The starting design is a 120-residue nanobody modelled against a DUF4087 domain-containing protein from Pseudomonadota, where it sits over a short helix and the neighbouring strands and loops. All structures and binding effects described here are computed, not measured.

Target sequence: MTNPFVVLLGLGMALATSVADAQGAVEKRCGWLKNPTPANFSLVDRSGEWTISEQGGYQAPGIDNMPDMTTKGWVVTNAGEHGYGCACLDVQVDEKSRLVTRLVSAQPLPLRRCKLDPKLPPP

Starting nanobody: ELQLVESGGGLVQAGGSLTVSCAASGRTFSDFIMGWSRQAPGKERELVAGINFGGIAIYADTVKGRFTISRDNAKNTLYLQMNSLKPEDTAMYYCAAEEYKRYGEEFEYWGQGTQVTVSG

The two are predicted to dock like this:
Amino acid sequence: MTNPFVVLLGLGMALATSVADAQGAVEKRCGWLKNPTPANFSLVDRSGEWTISEQGGYQAPGIDNMPDMTTKGWVVTNAGEHGYGCACLDVQVDEKSRLVTRLVSAQPLPLRRCKLDPKLPPP
Amino acid sequence: ELQLVESGGGLVQAGGSLTVSCAASGRTFSDFIMGWSRQAPGKERELVAGINFGGIAIYADTVKGRFTISRDNAKNTLYLQMNSLKPEDTAMYYCAAEEYKRYGEEFEYWGQGTQVTVSG
Repeated sequence: MTNPFVVLLGLGMALATSVADAQGAVEKRCGWLKNPTPANFSLVDRSGEWTISEQGGYQAPGIDNMPDMTTKGWVVTNAGEHGYGCACLDVQVDEKSRLVTRLVSAQPLPLRRCKLDPKLPPP
Repeated sequence: ELQLVESGGGLVQAGGSLTVSCAASGRTFSDFIMGWSRQAPGKERELVAGINFGGIAIYADTVKGRFTISRDNAKNTLYLQMNSLKPEDTAMYYCAAEEYKRYGEEFEYWGQGTQVTVSG
């Protein structure tokens, strides 16, 4: 009755196209990763500030898997290795709330990448 | 693609001065963060100085106060003025560039280098 090859092709094509254009696609965003005090994380990229976590409040899904971001170019500004660094994060965001809605991965970068970016503010 | 050609290297006495230059062509110069890196024999390549299109500059601590990076955007040319040269500054000096839109750990484009040798 149904050709099994036709069914497989239909399912494969539909799934592939939906994933490619889905709302909340993971984006690479780069700039200042800021952790000035415990449990307060944000990313400042060229388009503004994105909240990752707030002490006693919002916590982005995936934040517990953030690697040690202090290994490259980290600037300590407070006790307990709190500070900031240059980073690229793979994230999902909500533009209206300016929240990171999922943290997929994070990569520390040399400070020059943020210091010399003309569209980034000072940390 | 972007091409970078260094010039102006040579032999100079300790305490002397030298300017090296880098001519850029093939791409829009304003799209690039520019830098100078150096590599001495048996050592890793190190960033010496960087500069953005607007003229904001950074320096390695070992050269701060002695070296000045600048760019002439009308001529697509990057400069490094080196003053108070020391034997430790002896290295191959490379012009380097990366697009300010791209975020990588390494510069994307490199020249062939110009040798600076400081004697004394």

Residues are numbered sequentially along each chain, not by an antibody scheme. The target's helix runs from Arg112 to Leu116. Its Arg112 forms a salt bridge with the binder's Glu98 and lies against the binder's Leu47, Ile58 and Phe107, while its Leu116 meets Ile33 of CDR1 and Asn52 and Ile58 of CDR2. From CDR3, Tyr103 rests on target Cys30, Cys88 and Arg113, and Glu105 reaches target Lys72 and Gln107. Every substitution is in the binder, and each mutant is built on the best design so far.

Q: Is the Phe107→Val mutant predicted to bind worse than the starting design?

A: Yes, far worse, so the starting design stays. The ring of Phe107 in CDR3 lies against target Arg112, and with valine the nanobody cannot be placed reliably. A small branched side chain probably cannot replace the broad face that a ring offers to arginine.

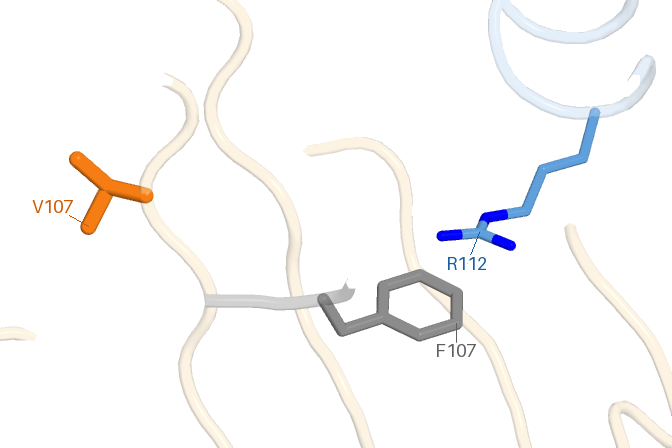
Phe107→Val is overlaid on the earlier pose beside target Arg112, with the old side chain gray, the new one orange and target residues blue. These views use one predicted model apiece and draw its polar contacts as dashes; the text goes by what most predictions agree on, which may be fewer bonds.

Q: Is Ile33→Pro + Ile58→Asn predicted to be the better binder?

A: No, it is predicted to be much worse and is dropped. Both isoleucines touch target Leu116, and Ile58 also meets target Arg112 and Lys115. The mutant has no dependable pose. Proline may distort CDR1 and polar asparagine may spoil hydrophobic packing, but their effects cannot be separated.

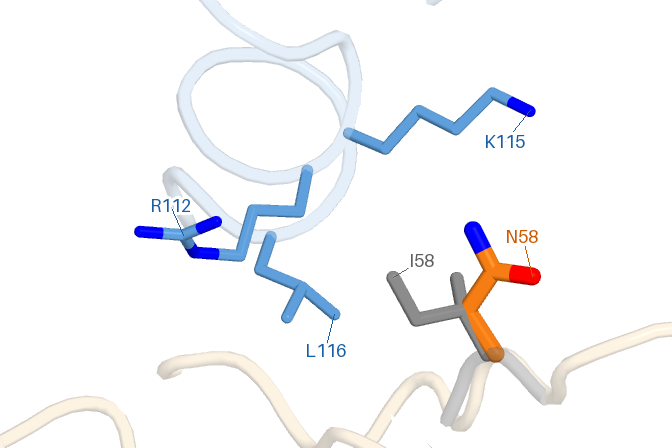
Ile58→Asn is laid onto the earlier pose near target Arg112, Lys115 and Leu116.

Q: Is Ile58→Val + Lys101→Gly + Gly104→Asp expected to bind more tightly or more loosely than the starting design?

A: More loosely, so it is not kept. Valine shortens the side chain that spans target Arg112, Lys115 and Leu116. In CDR3, Lys101 only grazes target Arg46, and Gly104 skims target Leu109 and Arg113. Lost packing or altered loop flexibility could be responsible, but the mutant's placement is too uncertain to tell.

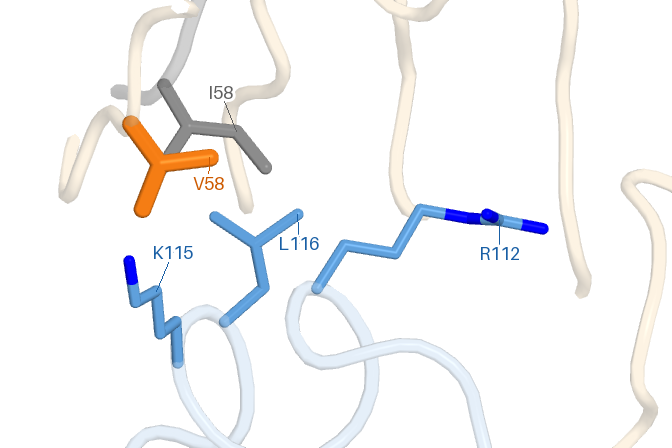
Ile58→Val is shown with target Arg112, Lys115 and Leu116.

Q: Does Lys101→Asp enhance predicted binding?

A: Yes, and this mutant becomes the best design so far. Lysine makes only glancing contact with target Arg46, whereas aspartate forms a salt bridge with it. The gain plausibly comes from exchanging a positive charge for a negative one beside an arginine-rich surface.

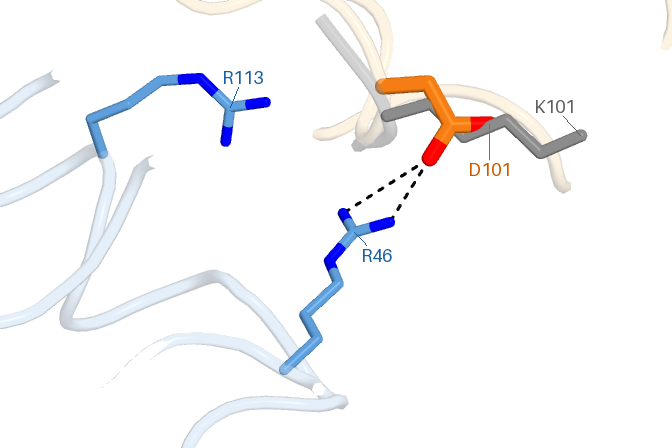
Lys101→Asp is shown with target Arg46 and Arg113.

Q: Is Glu98→Asp computed to bind worse than the best design so far?

A: No, they are comparable, and Glu98 stays. Both acids form a salt bridge with target Arg112. Aspartate is one methylene shorter, so this position seems to tolerate a change in reach when the charge is preserved.

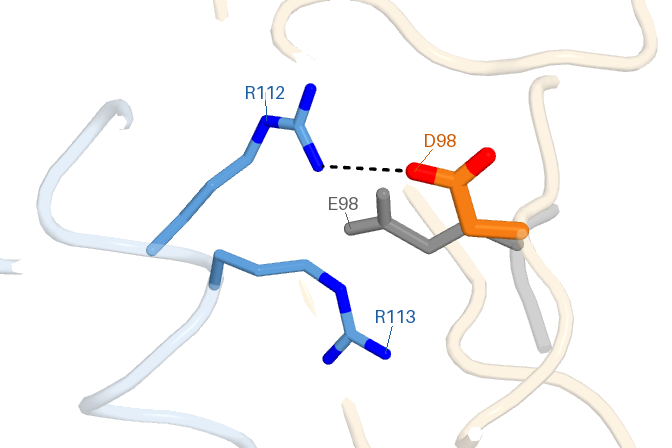
Glu98→Asp appears beside target Arg112 and Arg113.

Q: Is Gly50→Tyr + Tyr103→Lys + Glu106→Gln predicted to be the better binder?

A: No, it is predicted to be far worse and is set aside. Tyr103 now lies against target Cys30, Cys88, Leu109 and Arg113 and hydrogen-bonds to target Arg46. The binder's Gly50 and Glu106 just brush target Leu116 and Arg112, respectively. No reliable pose emerges for the mutant. Losing the ring, crowding position 50 and raising the positive charge against a basic surface could each contribute.

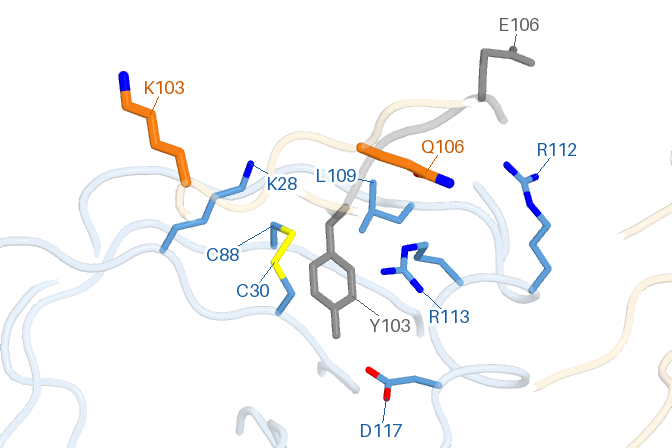
Tyr103→Lys and Glu106→Gln are overlaid on the earlier pose near target Cys30, Cys88, Leu109, Arg112 and Arg113.

Q: Does the modelling have Tyr103→Gln + Phe107→Asp binding more tightly or more loosely?

A: Much more loosely, and neither substitution is kept. One ring is removed from the target's Cys30 and Cys88 patch and another from its Arg112, leaving no trustworthy placement. Aspartate could in principle pair with arginine, so the result suggests that negative charge does not make up for the loss of both aromatic contacts.

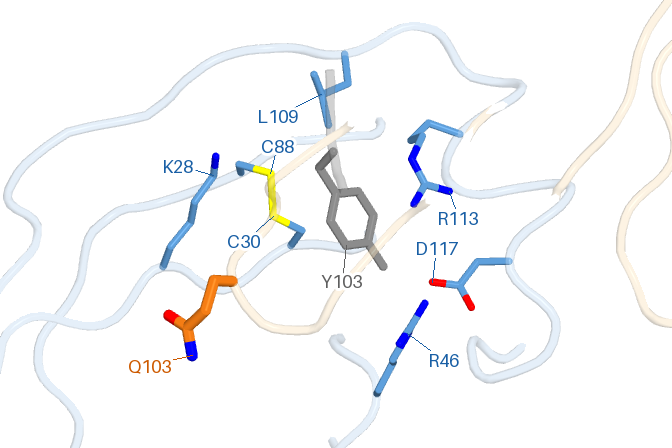
Tyr103→Gln is laid onto the earlier pose among target Cys30, Arg46, Cys88, Leu109 and Arg113.

Q: Does Gly54→Leu + Ile56→Thr enhance modelled binding?

A: Yes, and both substitutions are carried forward with Asp101. Gly54 in CDR2 has no consistent contact, but leucine reaches target Pro118, whose ring suits a nonpolar partner. Position 56 only grazes target Leu116 with either side chain. The new packing is a likely explanation, although neither substitution is tested alone.

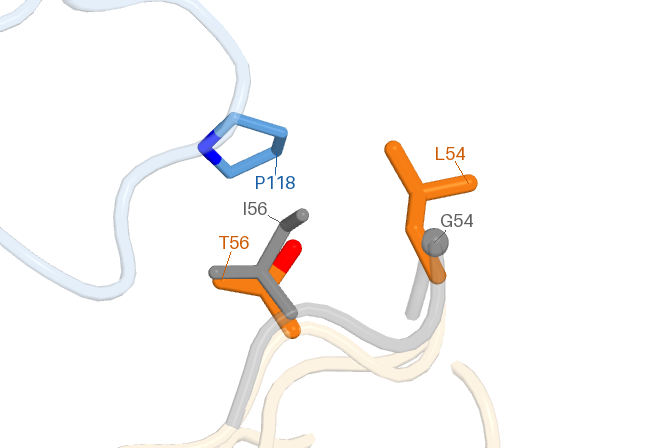
Gly54→Leu and Ile56→Thr are shown with target Pro118.

Q: Is Glu99→Arg + Tyr100→Glu + Tyr103→Trp predicted to bind worse than the best design so far?

A: No, it is predicted to bind better, and all three are kept. Trp103 retains the tyrosine's packing against target Cys30, Cys88 and Arg113 and also covers target Leu109 and Asp117, though the hydrogen bond to target Arg46 goes. Glu100 preserves backbone hydrogen bonds to target Arg46 and Arg113, but gives up packing on target Pro118 and puts a like charge near target Asp117. Position 99 scarcely touches target Arg113 before or after.

Two salt bridges also disappear, from binder Glu98 to target Arg113 and from binder Asp101 to target Arg46. The larger indole ring may outweigh these costs, but the gain can be credited only to the three substitutions together.

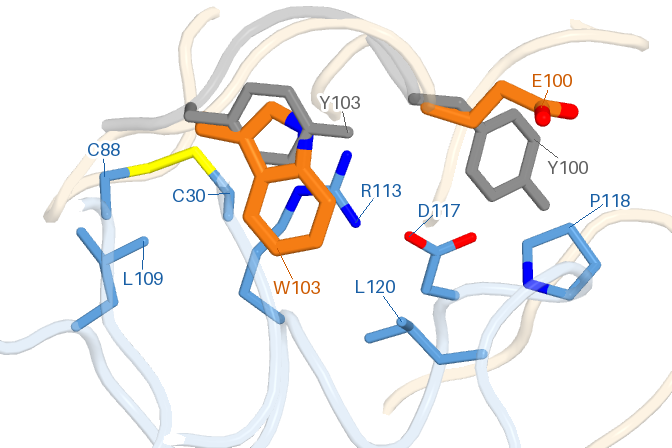
Tyr103→Trp and Tyr100→Glu appear with target Cys30, Cys88, Leu109, Arg113, Asp117 and Pro118.

Q: Is Asn52→Met + Phe53→Leu + Trp103→Val expected to be the better binder?

A: No, it is expected to be far worse and is discarded. Asn52 packs against target Leu116 and hydrogen-bonds to its backbone, Phe53 rests on target Pro118, and Trp103 covers the patch around target Cys30 and Cys88. The mutant cannot be positioned with confidence. Methionine lacks asparagine's amide and the other two substitutions remove rings, so several contacts probably suffer at once.

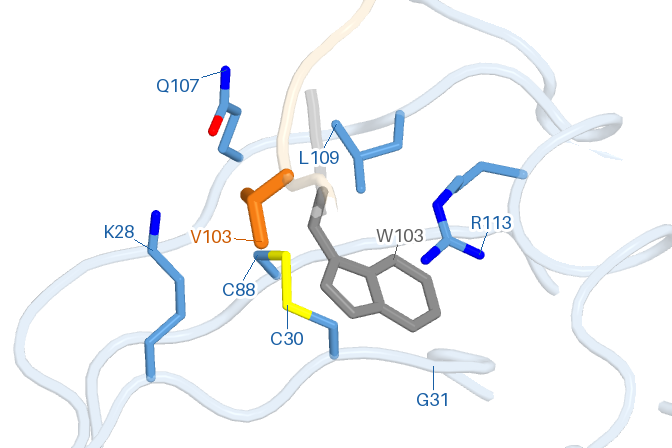
Trp103→Val is overlaid on the earlier pose near target Cys30, Cys88, Leu109 and Arg113.

Q: Is Glu98→Leu + Arg99→Lys predicted to hold the target more tightly or more loosely?

A: Far more loosely, so the best design so far stands. Glu98 forms a salt bridge with target Arg112, while Arg99 only brushes target Arg113. The mutant gives no dependable pose. Because lysine preserves the charge at position 99, loss of the acid is the likelier cause, though this pair alone cannot establish that.

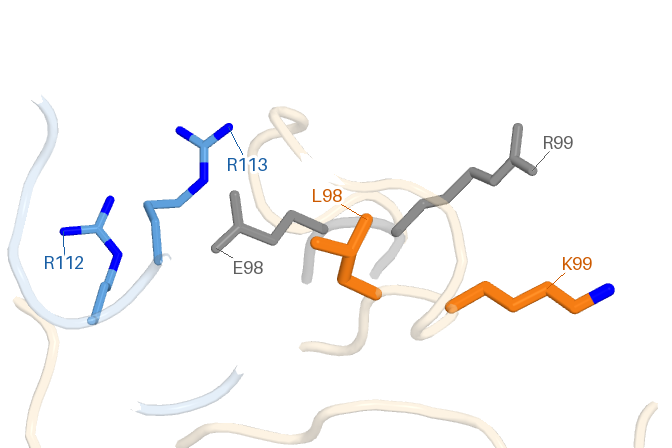
Glu98→Leu and Arg99→Lys are shown with target Arg112 and Arg113.

Q: Does Glu105→Thr enhance computed binding?

A: No, it is essentially unaltered, and Glu105 stays. Glutamate forms a salt bridge with target Lys72 and a hydrogen bond with target Gln107. Threonine merely skims the target from Gln107 to Pro110 and at Arg112. The lost polar contacts may be worth little more than the interactions with water that replace them.

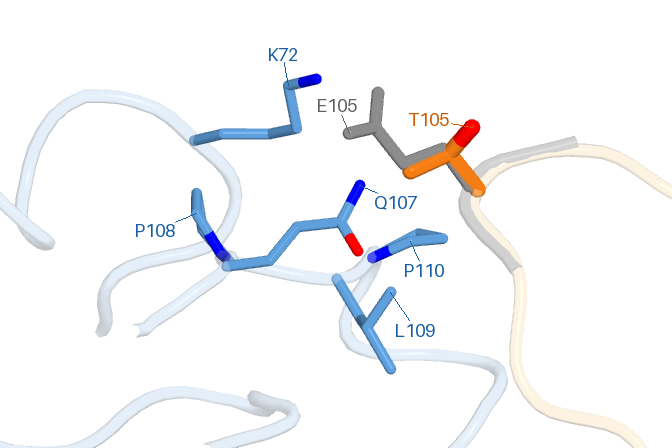
Glu105→Thr appears beside target Lys72 and Gln107 through Pro110.

Q: Is Ile33→Val + Glu105→Ile modelled as a worse binder than the best design so far?

A: No, they are comparable, and the pair is not adopted. Ile33 touches target Arg113 and Leu116, and valine keeps the Leu116 contact. Ile105 loses the links to target Lys72 and Gln107 but makes a backbone hydrogen bond to target Arg112. Again, the charge at position 105 appears dispensable.

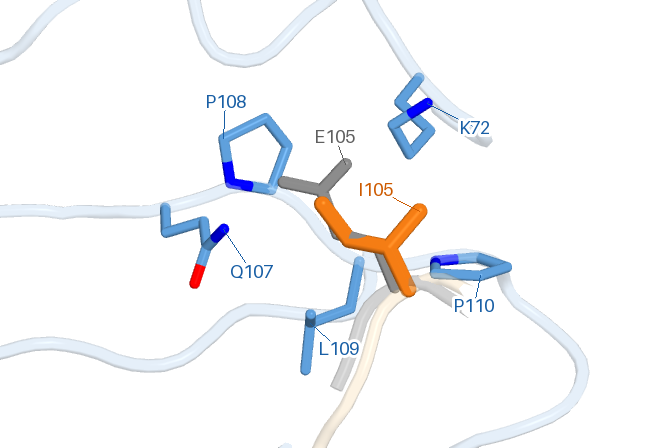
Glu105→Ile is shown with target Lys72 and Gln107 through Pro110.

Q: Is Arg102→Trp + Phe107→Gln predicted to be the better binder?

A: No, it is predicted to be much worse and is dropped. Arg102 makes a backbone hydrogen bond to target Arg113, and Phe107 lies against target Arg112. The mutant's contacts cannot be assigned reliably. The result fits the earlier losses on replacing Phe107, although a bulky tryptophan at position 102 may also disturb the loop.

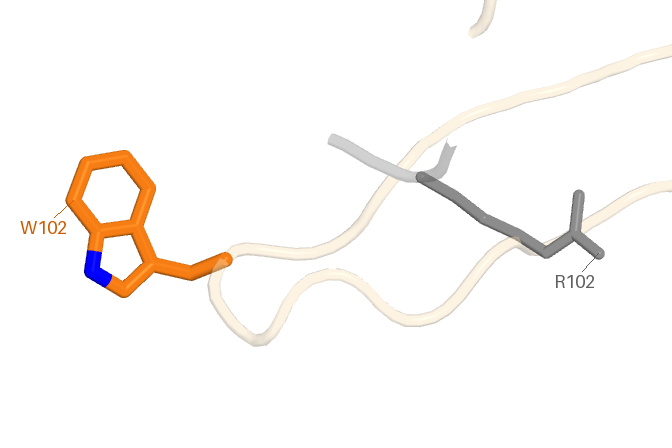
Arg102→Trp is laid onto the earlier pose, with no target residue near enough to be drawn.

Q: Is Glu98→Leu alone expected to bind more tightly or more loosely?

A: Far more loosely, so Glu98 remains. Leucine packs against target Arg113 but cannot form the salt bridge with target Arg112. Binder Glu100 also loses its backbone hydrogen bond to target Arg113, while binder Trp103 gains contact with target Cys114. Together with the earlier tolerance of aspartate, this single substitution points to negative charge as the important feature at position 98.

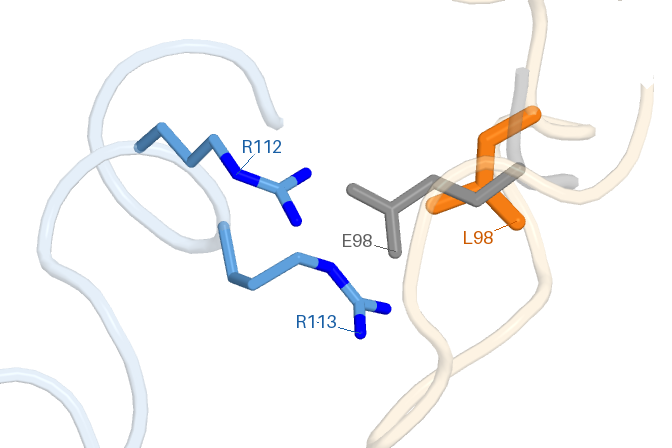
Glu98→Leu appears with target Arg112 and Arg113.

Q: Does Asn52→Glu + Leu54→Val enhance predicted binding?

A: No, it sharply reduces it, and neither is kept. Asn52 hydrogen-bonds to the backbone of target Leu116, and Leu54 lies on target Pro118. The mutant has no convincing placement. A charged glutamate side chain cannot donate a hydrogen bond as asparagine can, and valine has less reach than leucine, so either change might be responsible.

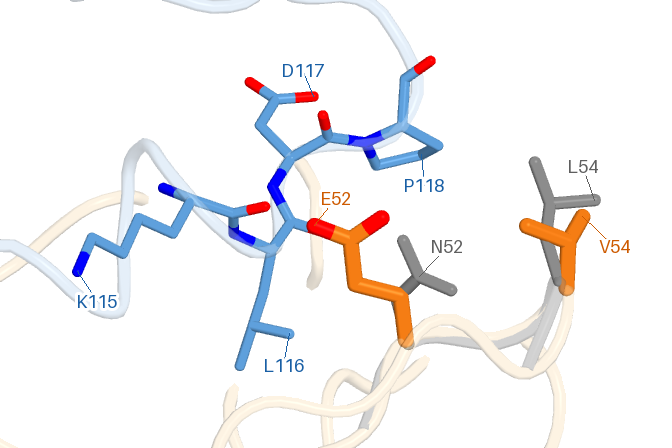
Asn52→Glu and Leu54→Val are overlaid on the earlier pose beside target Lys115 through Pro118.

Q: Is Glu100→Tyr + Asp101→Gly + Glu105→Asp predicted to bind worse than the best design so far?

A: Yes, worse, and it is not adopted. Tyr100 packs against target Arg46, Pro118 and Lys119 and removes the like charge near target Asp117, but the backbone hydrogen bonds to target Arg46 and Arg113 are lost. Position 101 shifts from grazing target Arg113 to grazing target Arg46. Asp105 keeps the salt bridge to target Lys72 and trades the hydrogen bond to target Gln107 for a backbone one to target Arg112. Binder Glu98 gains packing and a salt bridge with target Arg113.

These mixed changes do not clearly explain the decline. Losing two negative charges or loosening CDR3 with glycine may contribute.

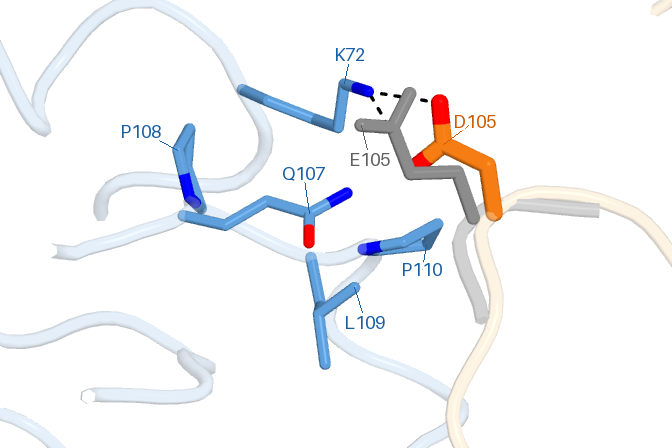
Glu105→Asp is shown beside target Lys72 and Gln107 through Pro110.

The best design overall carries Gly54→Leu + Ile56→Thr + Glu99→Arg + Tyr100→Glu + Lys101→Asp + Tyr103→Trp. It is predicted to bind far better than the starting design, with moderate confidence in its modelled interface.

Final nanobody: ELQLVESGGGLVQAGGSLTVSCAASGRTFSDFIMGWSRQAPGKERELVAGINFLGTAIYADTVKGRFTISRDNAKNTLYLQMNSLKPEDTAMYYCAAEREDRWGEEFEYWGQGTQVTVSG

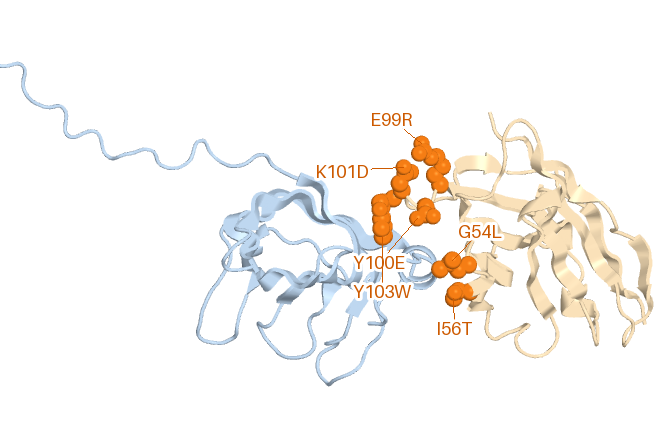
The final complex shows the target in pale blue and the binder in pale orange, with side chains that differ from the start as orange spheres.

Against this target, the predictions favor a binder that surrounds the short helix with an acid and broad aromatic side chains. Target Arg112 is best served by glutamate or aspartate at binder position 98 and phenylalanine at 107, the two positions where a single substitution causes a large predicted loss. Binder position 103 appears to need a large ring for the patch formed by target Cys30, Cys88, Leu109 and Arg113. Tryptophan fills it in the best design, though all the evidence comes from combined substitutions.

Around target Leu116 and Pro118, the favored designs keep the binder's hydrogen-bonding Asn52 and nonpolar side chains at 33, 53, 54 and 58, again on combined evidence. In CDR3 they retain backbone hydrogen bonds from positions 100 and 102 and prefer aspartate to lysine at 101. Position 105 accepts uncharged residues despite its modelled salt bridge. The predictions argue against removing the acid at 98, replacing the rings at 103 and 107 with small or polar side chains, and changing several established CDR2 contacts at once.